Biochemist: The target is an acyl-CoA thioesterase from Verrucomicrobiota, and the binder is a nanobody, numbered sequentially along its chain.

Target: MEASIKIKVPFYDLDPMNVVWHGNYVKYFEQARCALLNELQFNYPEMAKMGYAFPVVKMEVKYIRPSEFEQEILVKAKLVDSENYLHVKYLITDAVTGAKICEAQTKQMCVSLTKKTSYFELPTEVLKKLKSI

Starting binder: QVQLQESGGGLVQSGGSLRLSCAASRNISIFHVIGWYRQAPGNQRELVASIVDKTFIGYVDSVKGRFTISRDIAENTVYLQMNSLNPEDTAVYYCKGVRYSDIDDYEYWGKGTQVTVSS

Structural biologist: All the structures and effects we discuss are model predictions, unverified by measurement.

Biochemist: Do S50W and F56Y together make the association less stable?

Structural biologist: Yes, it is predicted to be far less stable than with the parent sequence, meaning the best design so far. In the binder's CDR2, Ser50 hydrogen-bonds to the backbone of target Val96, while Phe56 rests against target Ser4, Lys6 and Leu74. The variant has no reliable placement. Tryptophan may be unable to reproduce serine's close polar contact, though either edit could contribute.

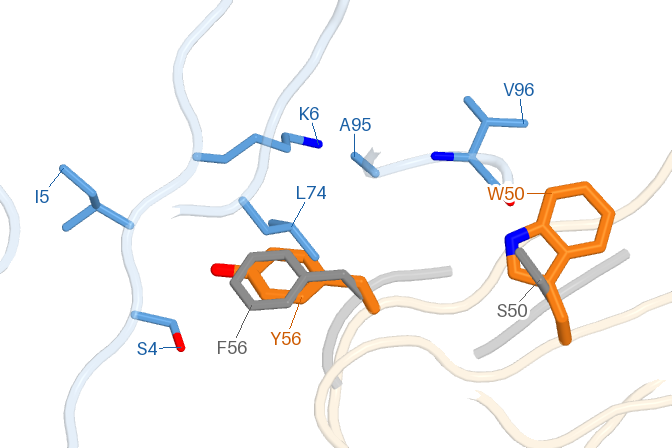
F56Y and S50W near target Ser4, Lys6, Leu74 and Val96, with old side chains gray, new ones orange and target residues blue. Here and below, any dashes link polar atoms that lie close in one sampled model; only those that persist from model to model count as bonds in the text.

Biochemist: How does S50N with Y100I compare with the parent sequence?

Structural biologist: It probably underperforms by a wide margin. The binder's Tyr100, in CDR3, hydrogen-bonds to the backbone of target Gly98 and lies against target Lys100. Isoleucine has no hydroxyl, and asparagine reaches differently from serine, so the variant may lose its hold on the backbone of that target loop.

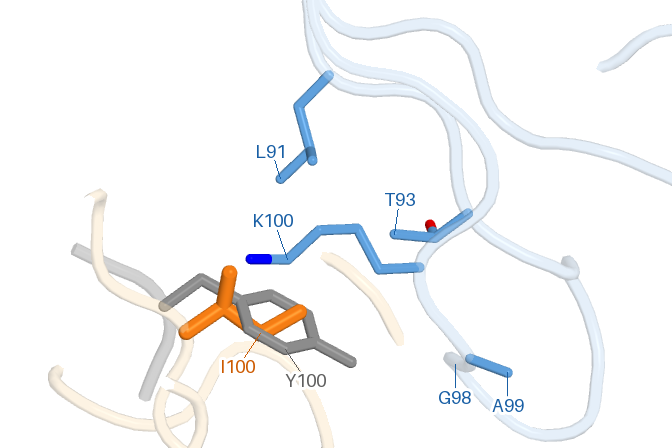
Y100I beside target Gly98, Ala99 and Lys100.

Biochemist: What's the likely effect of V33I, Y59R and S101A?

Structural biologist: Likely a large loss in binding. The binder's Val33, in CDR1, sits against target Gly98, its Tyr59 only grazes target Val96, and its Ser101 makes no lasting contact. Isoleucine might crowd the loop, but no dependable complex emerges and the original contacts don't settle the cause.

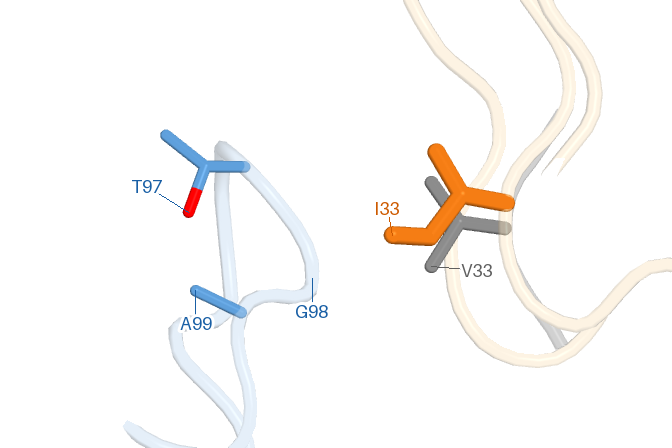
V33I beside target Thr97, Gly98 and Ala99.

Biochemist: How does F56M with D105G stack up on binding?

Structural biologist: Far behind the parent sequence, by prediction. The binder's Asp105, in CDR3, forms a salt bridge with target Lys100. Glycine removes that charge and may loosen CDR3, while methionine replaces the ring lying on target Lys6 and Leu74. The model cannot place this variant convincingly.

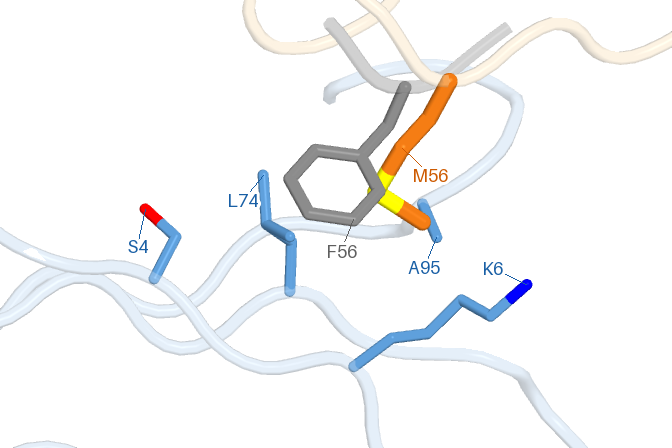
F56M near target Ser4, Lys6, Leu74 and Ala95.

Biochemist: Are G58P, Y100L and D105T together beneficial, detrimental or neutral?

Structural biologist: Strongly detrimental, the model suggests. Leucine and threonine give up the binder's ring and negative charge beside target Lys100, plausibly weakening CDR3's grip. The binder's Gly58 only brushes target Val96, but proline there could also distort CDR2.

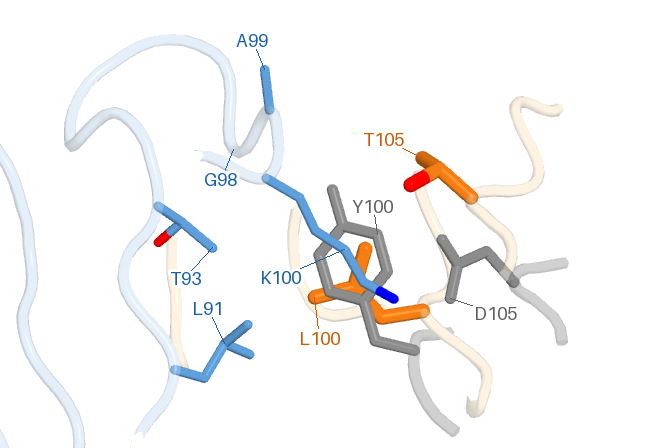
Y100L and D105T near target Gly98, Ala99 and Lys100.

Biochemist: Should the variant with D53G and Y100L bind worse than the parent sequence?

Structural biologist: Yes, it is expected to bind much worse. The binder's Asp53, in CDR2, hydrogen-bonds to target Ser4 and pairs with target Lys76, although it also lies near the like charge of target Glu2. Any relief from that repulsion apparently cannot offset losing both the aspartate and the binder's Tyr100.

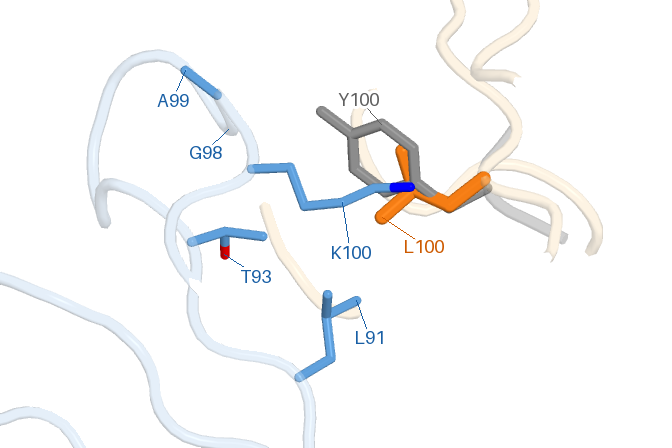
Y100L near target Leu91, Thr93, Gly98 and Lys100.

Biochemist: Do K54T and Y100G destabilize the association?

Structural biologist: Yes, severely in the prediction, leaving no settled binding position. The binder's Lys54 has no persistent target contact, so I suspect the loss of its Tyr100. Glycine offers no side chain to meet target Gly98 or Lys100, although an indirect effect of K54T remains possible.

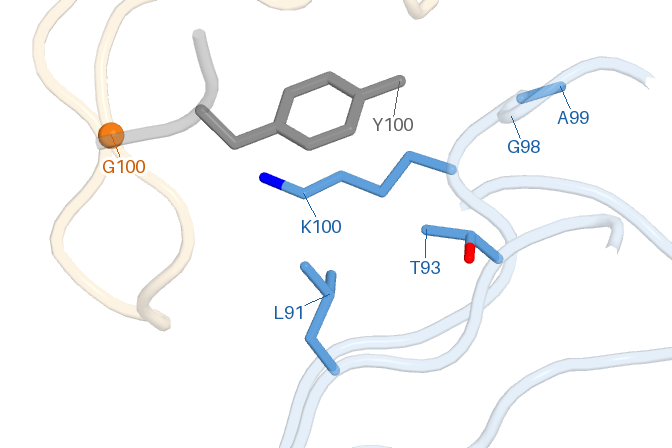
Y100G near target Gly98, Ala99 and Lys100.

Biochemist: How do you evaluate H32Y with F56Y?

Structural biologist: It probably outperforms the parent sequence. In CDR1, the binder's His32 only rests on target Thr93, whereas Tyr32 also hydrogen-bonds to it and reaches target Leu91. A longer ring tipped with a hydroxyl seems suited to that mixed polar and nonpolar strand surface. The binder's Tyr56 keeps target Lys6 and Leu74 but loses Ser4, and its Val52 gains target Val96. The contacts point toward Tyr32, without isolating it. Both edits enter the parent sequence.

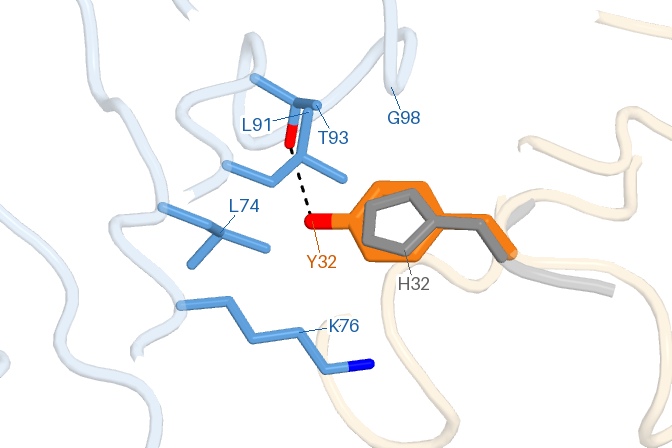
H32Y near target Leu91, Thr93 and Gly98.

Biochemist: What should we expect from Y56T, Y59L and D105W?

Structural biologist: Likely a steep loss in binding. The binder's Asp105 now both packs and pairs with target Lys100, and bulky, neutral tryptophan cannot preserve the salt bridge. Threonine may also fall short of target Lys6 and Leu74, while the binder's Tyr59 has no regular contact to lose.

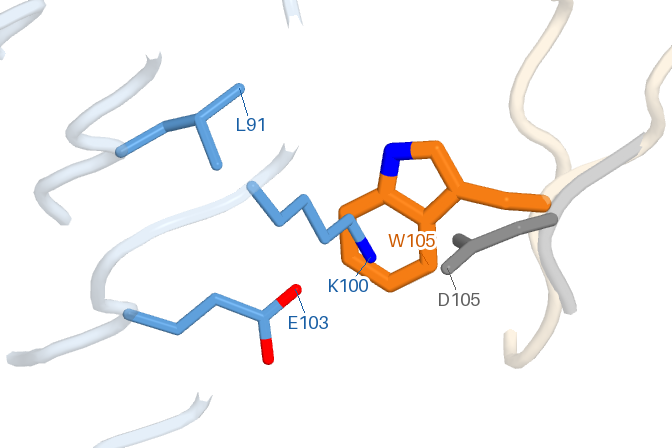
D105W overlaid on the parent's pose, near target Leu91, Lys100 and Glu103.

Biochemist: Where does the variant with S50G, V52I and Y56E stand?

Structural biologist: Far behind in predicted binding, with no trustworthy orientation. Glycine removes the binder's Ser50 hydroxyl beside target Val96. Isoleucine enlarges its Val52, which nestles against target Leu74, Val96 and Gly98, and glutamate brings charge near target Leu74. Losing the serine's hydrogen bond is one plausible cause.

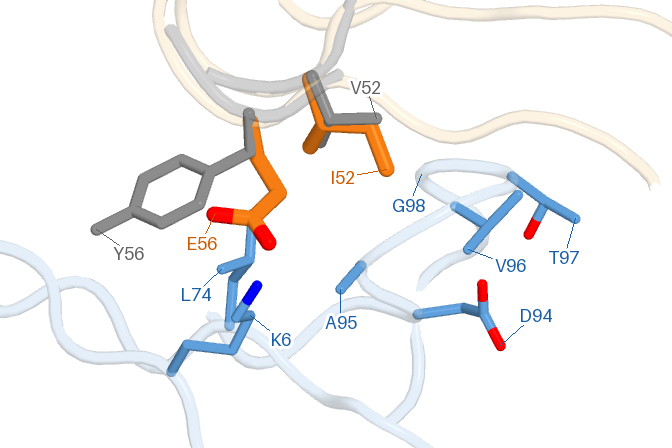
V52I and Y56E overlaid on the parent's pose, near target Lys6, Leu74, Val96 and Gly98.

Biochemist: Which label fits V52K with Y100S: beneficial, detrimental or neutral?

Structural biologist: Detrimental, and heavily so in the model. Lysine puts a charge where the binder's Val52 meets a largely nonpolar patch, which is probably costly. Serine retains a hydroxyl at binder position 100, but likely lacks tyrosine's reach to the backbone of target Gly98.

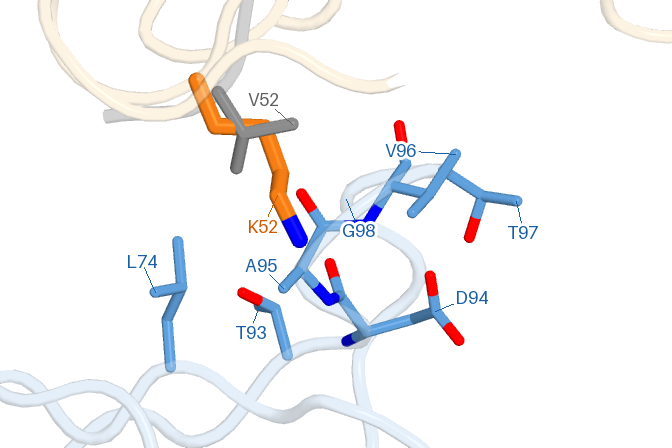
V52K overlaid on the parent's pose, near target Leu74, Val96 and Gly98.

Biochemist: Would S50A with D105K bind worse than the parent sequence?

Structural biologist: Yes, it should bind far worse, and its docking is uncertain. Alanine is nearly serine's size but has no side-chain hydrogen bond to offer target Val96. Lysine at binder position 105 would turn the attraction to target Lys100 into repulsion. Either could account for the result.

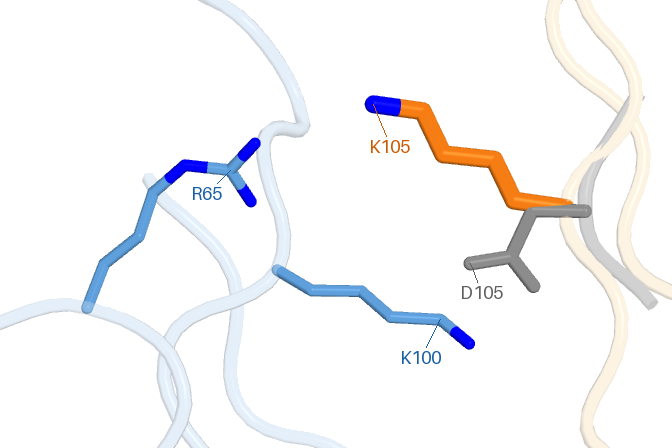
D105K overlaid on the parent's pose, with target Arg65 and Lys100.

Biochemist: Do I34L, V52I and D104E make the association less stable?

Structural biologist: No, predicted stability is about the same. The binder's Ile52 keeps valine's contacts and adds target Ala95 and Thr97, and its Tyr56 now touches target Ser4 and bonds to its backbone. Binder positions 34 and 104 make no sustained contact before or after. Isoleucine evidently can fit, but the contacts don't explain why their growth brings no gain. The parent sequence stays unchanged.

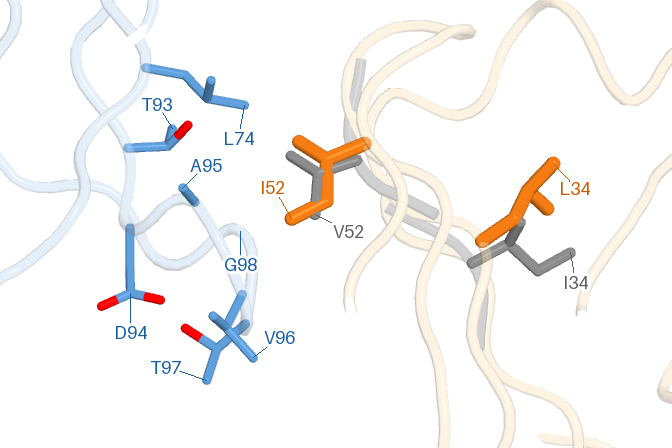
V52I and I34L, with target Leu74 and the stretch from Thr93 to Gly98.

Biochemist: How does S50Y with Y100Q measure up?

Structural biologist: It probably underperforms the parent sequence badly, with no credible binding arrangement. Both new side chains can form hydrogen bonds, but tyrosine is much larger than serine, and glutamine lacks a ring to lay against target Lys100. Bonding to the backbone of target Val96 and Gly98 seems to demand the right geometry as well as polarity.

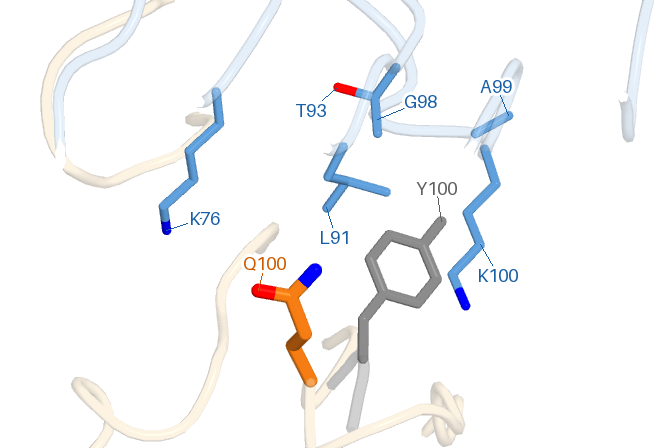
Y100Q overlaid on the parent's pose, near target Thr93, Gly98 and Lys100.

Biochemist: What's the likely effect of Y32L, D53N and G58Q?

Structural biologist: Likely a major loss in binding. Leucine cannot make the hydrogen bond from the binder's Tyr32 to target Thr93. Asparagine might still bond to target Ser4, but forfeits the salt bridge with target Lys76. Glutamine adds bulk where the binder's Gly58 skims target Val96. Their separate shares are unknown.

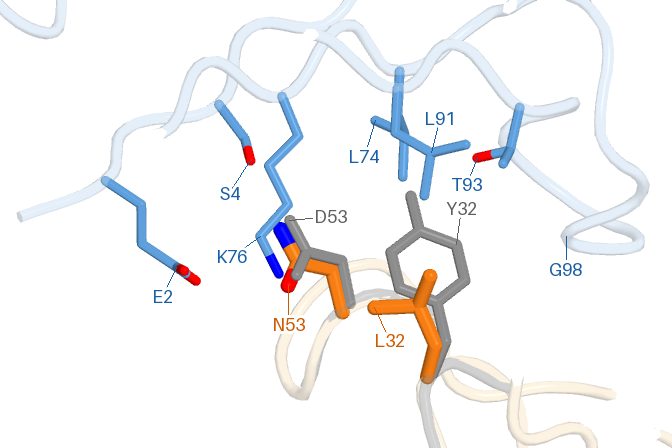
Y32L and D53N overlaid on the parent's pose, near target Ser4, Lys76, Leu91 and Thr93.

Biochemist: How does Y32H with Y56G stack up against the parent sequence?

Structural biologist: Well behind it in computed binding. The binder's His32 still touches target Leu91 but loses both packing and hydrogen bonding with Thr93. Its Gly56 loses target Lys6 and hardly meets Leu74 or Ala95. Meanwhile, the binder's Val52 trades target Val96 for Ala95, and its Asp105 stops packing against target Lys100. Shrinking both side chains seems to leave the interface poorly supported.

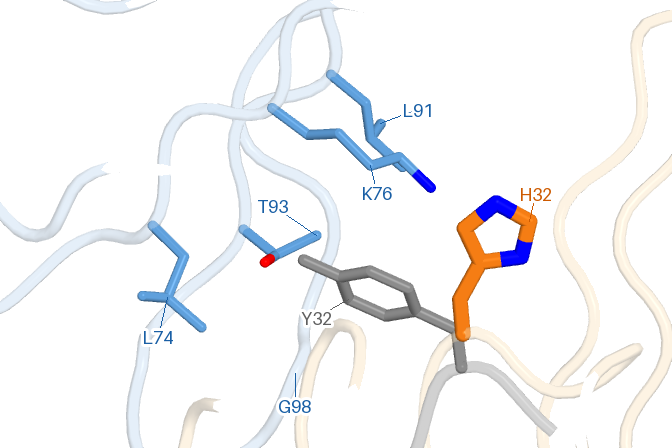
Y32H near target Leu91, Thr93 and Gly98.

Biochemist: Would you call V52I, Y56Q and R99I together beneficial, detrimental or neutral?

Structural biologist: Beneficial, by prediction. The binder's Gln56 gives up target Lys6 and Leu74 to lie against Ala95 and hydrogen-bond to its backbone. Its Ile52 likewise exchanges target Leu74 for Ala95, keeping Val96 and Gly98. Binder position 99 has no stable contact either way, and Asp105 loses its packing on target Lys100 but keeps the salt bridge. CDR2's shift from the strands toward the loop may explain the gain, though no edit is isolated. All three are carried forward.

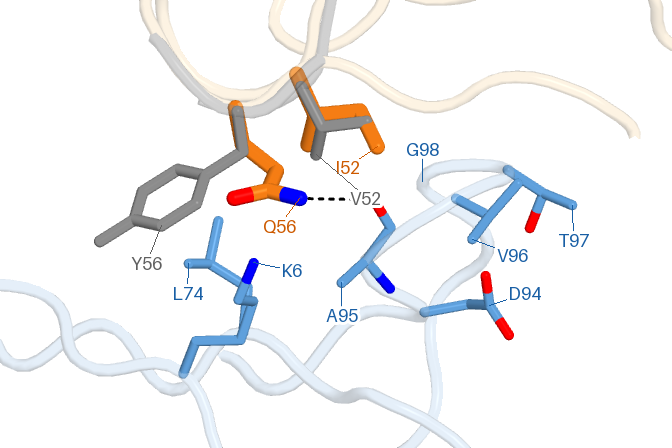
V52I and Y56Q near target Lys6, Leu74, Ala95, Val96 and Gly98.

Biochemist: Which design comes out best overall?

Structural biologist: That one, carrying H32Y, V52I, F56Q and R99I relative to the start. It is predicted to bind far better than the starting binder, and its interface is modelled with confidence.

Final binder: QVQLQESGGGLVQSGGSLRLSCAASRNISIFYVIGWYRQAPGNQRELVASIIDKTQIGYVDSVKGRFTISRDIAENTVYLQMNSLNPEDTAVYYCKGVIYSDIDDYEYWGKGTQVTVSS

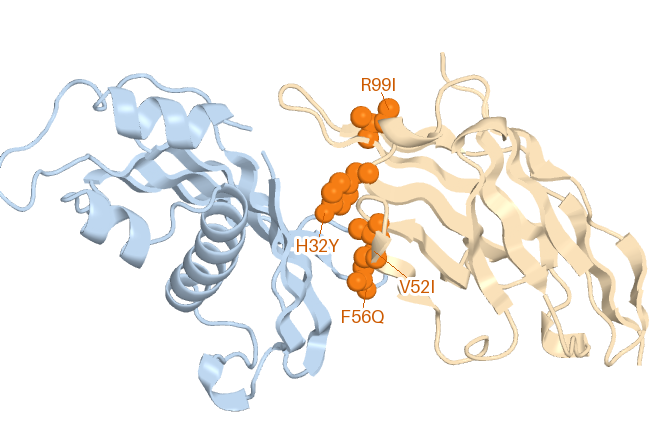
The whole final complex, with the target pale blue, the binder pale orange and the side chains that differ from the start as orange spheres.

Biochemist: So what does this target want from a binder?

Structural biologist: The predictions favor gripping the target's loop from Ala95 to Lys100 through its backbone. The binder's small Ser50 bonds to target Val96, its Gln56 to target Ala95, and its aromatic Tyr100 to target Gly98 and Lys100. Nonpolar side chains pack along the same loop: the binder's Val33, framework Leu47, and valine or isoleucine at position 52. Binder position 56 need not be aromatic, since glutamine serves in the best design.

Around that core, the predictions favor binder Tyr32 against target Leu91 and Thr93, and aspartates at binder positions 53 and 105 to pair with target Lys76 and Lys100.

They argue against replacing the binder's Ser50, Tyr100 or either aspartate, charging position 52, or stripping position 56 to glycine. Every variant combines several edits, so these preferences are inferences from recurring patterns and modelled contacts.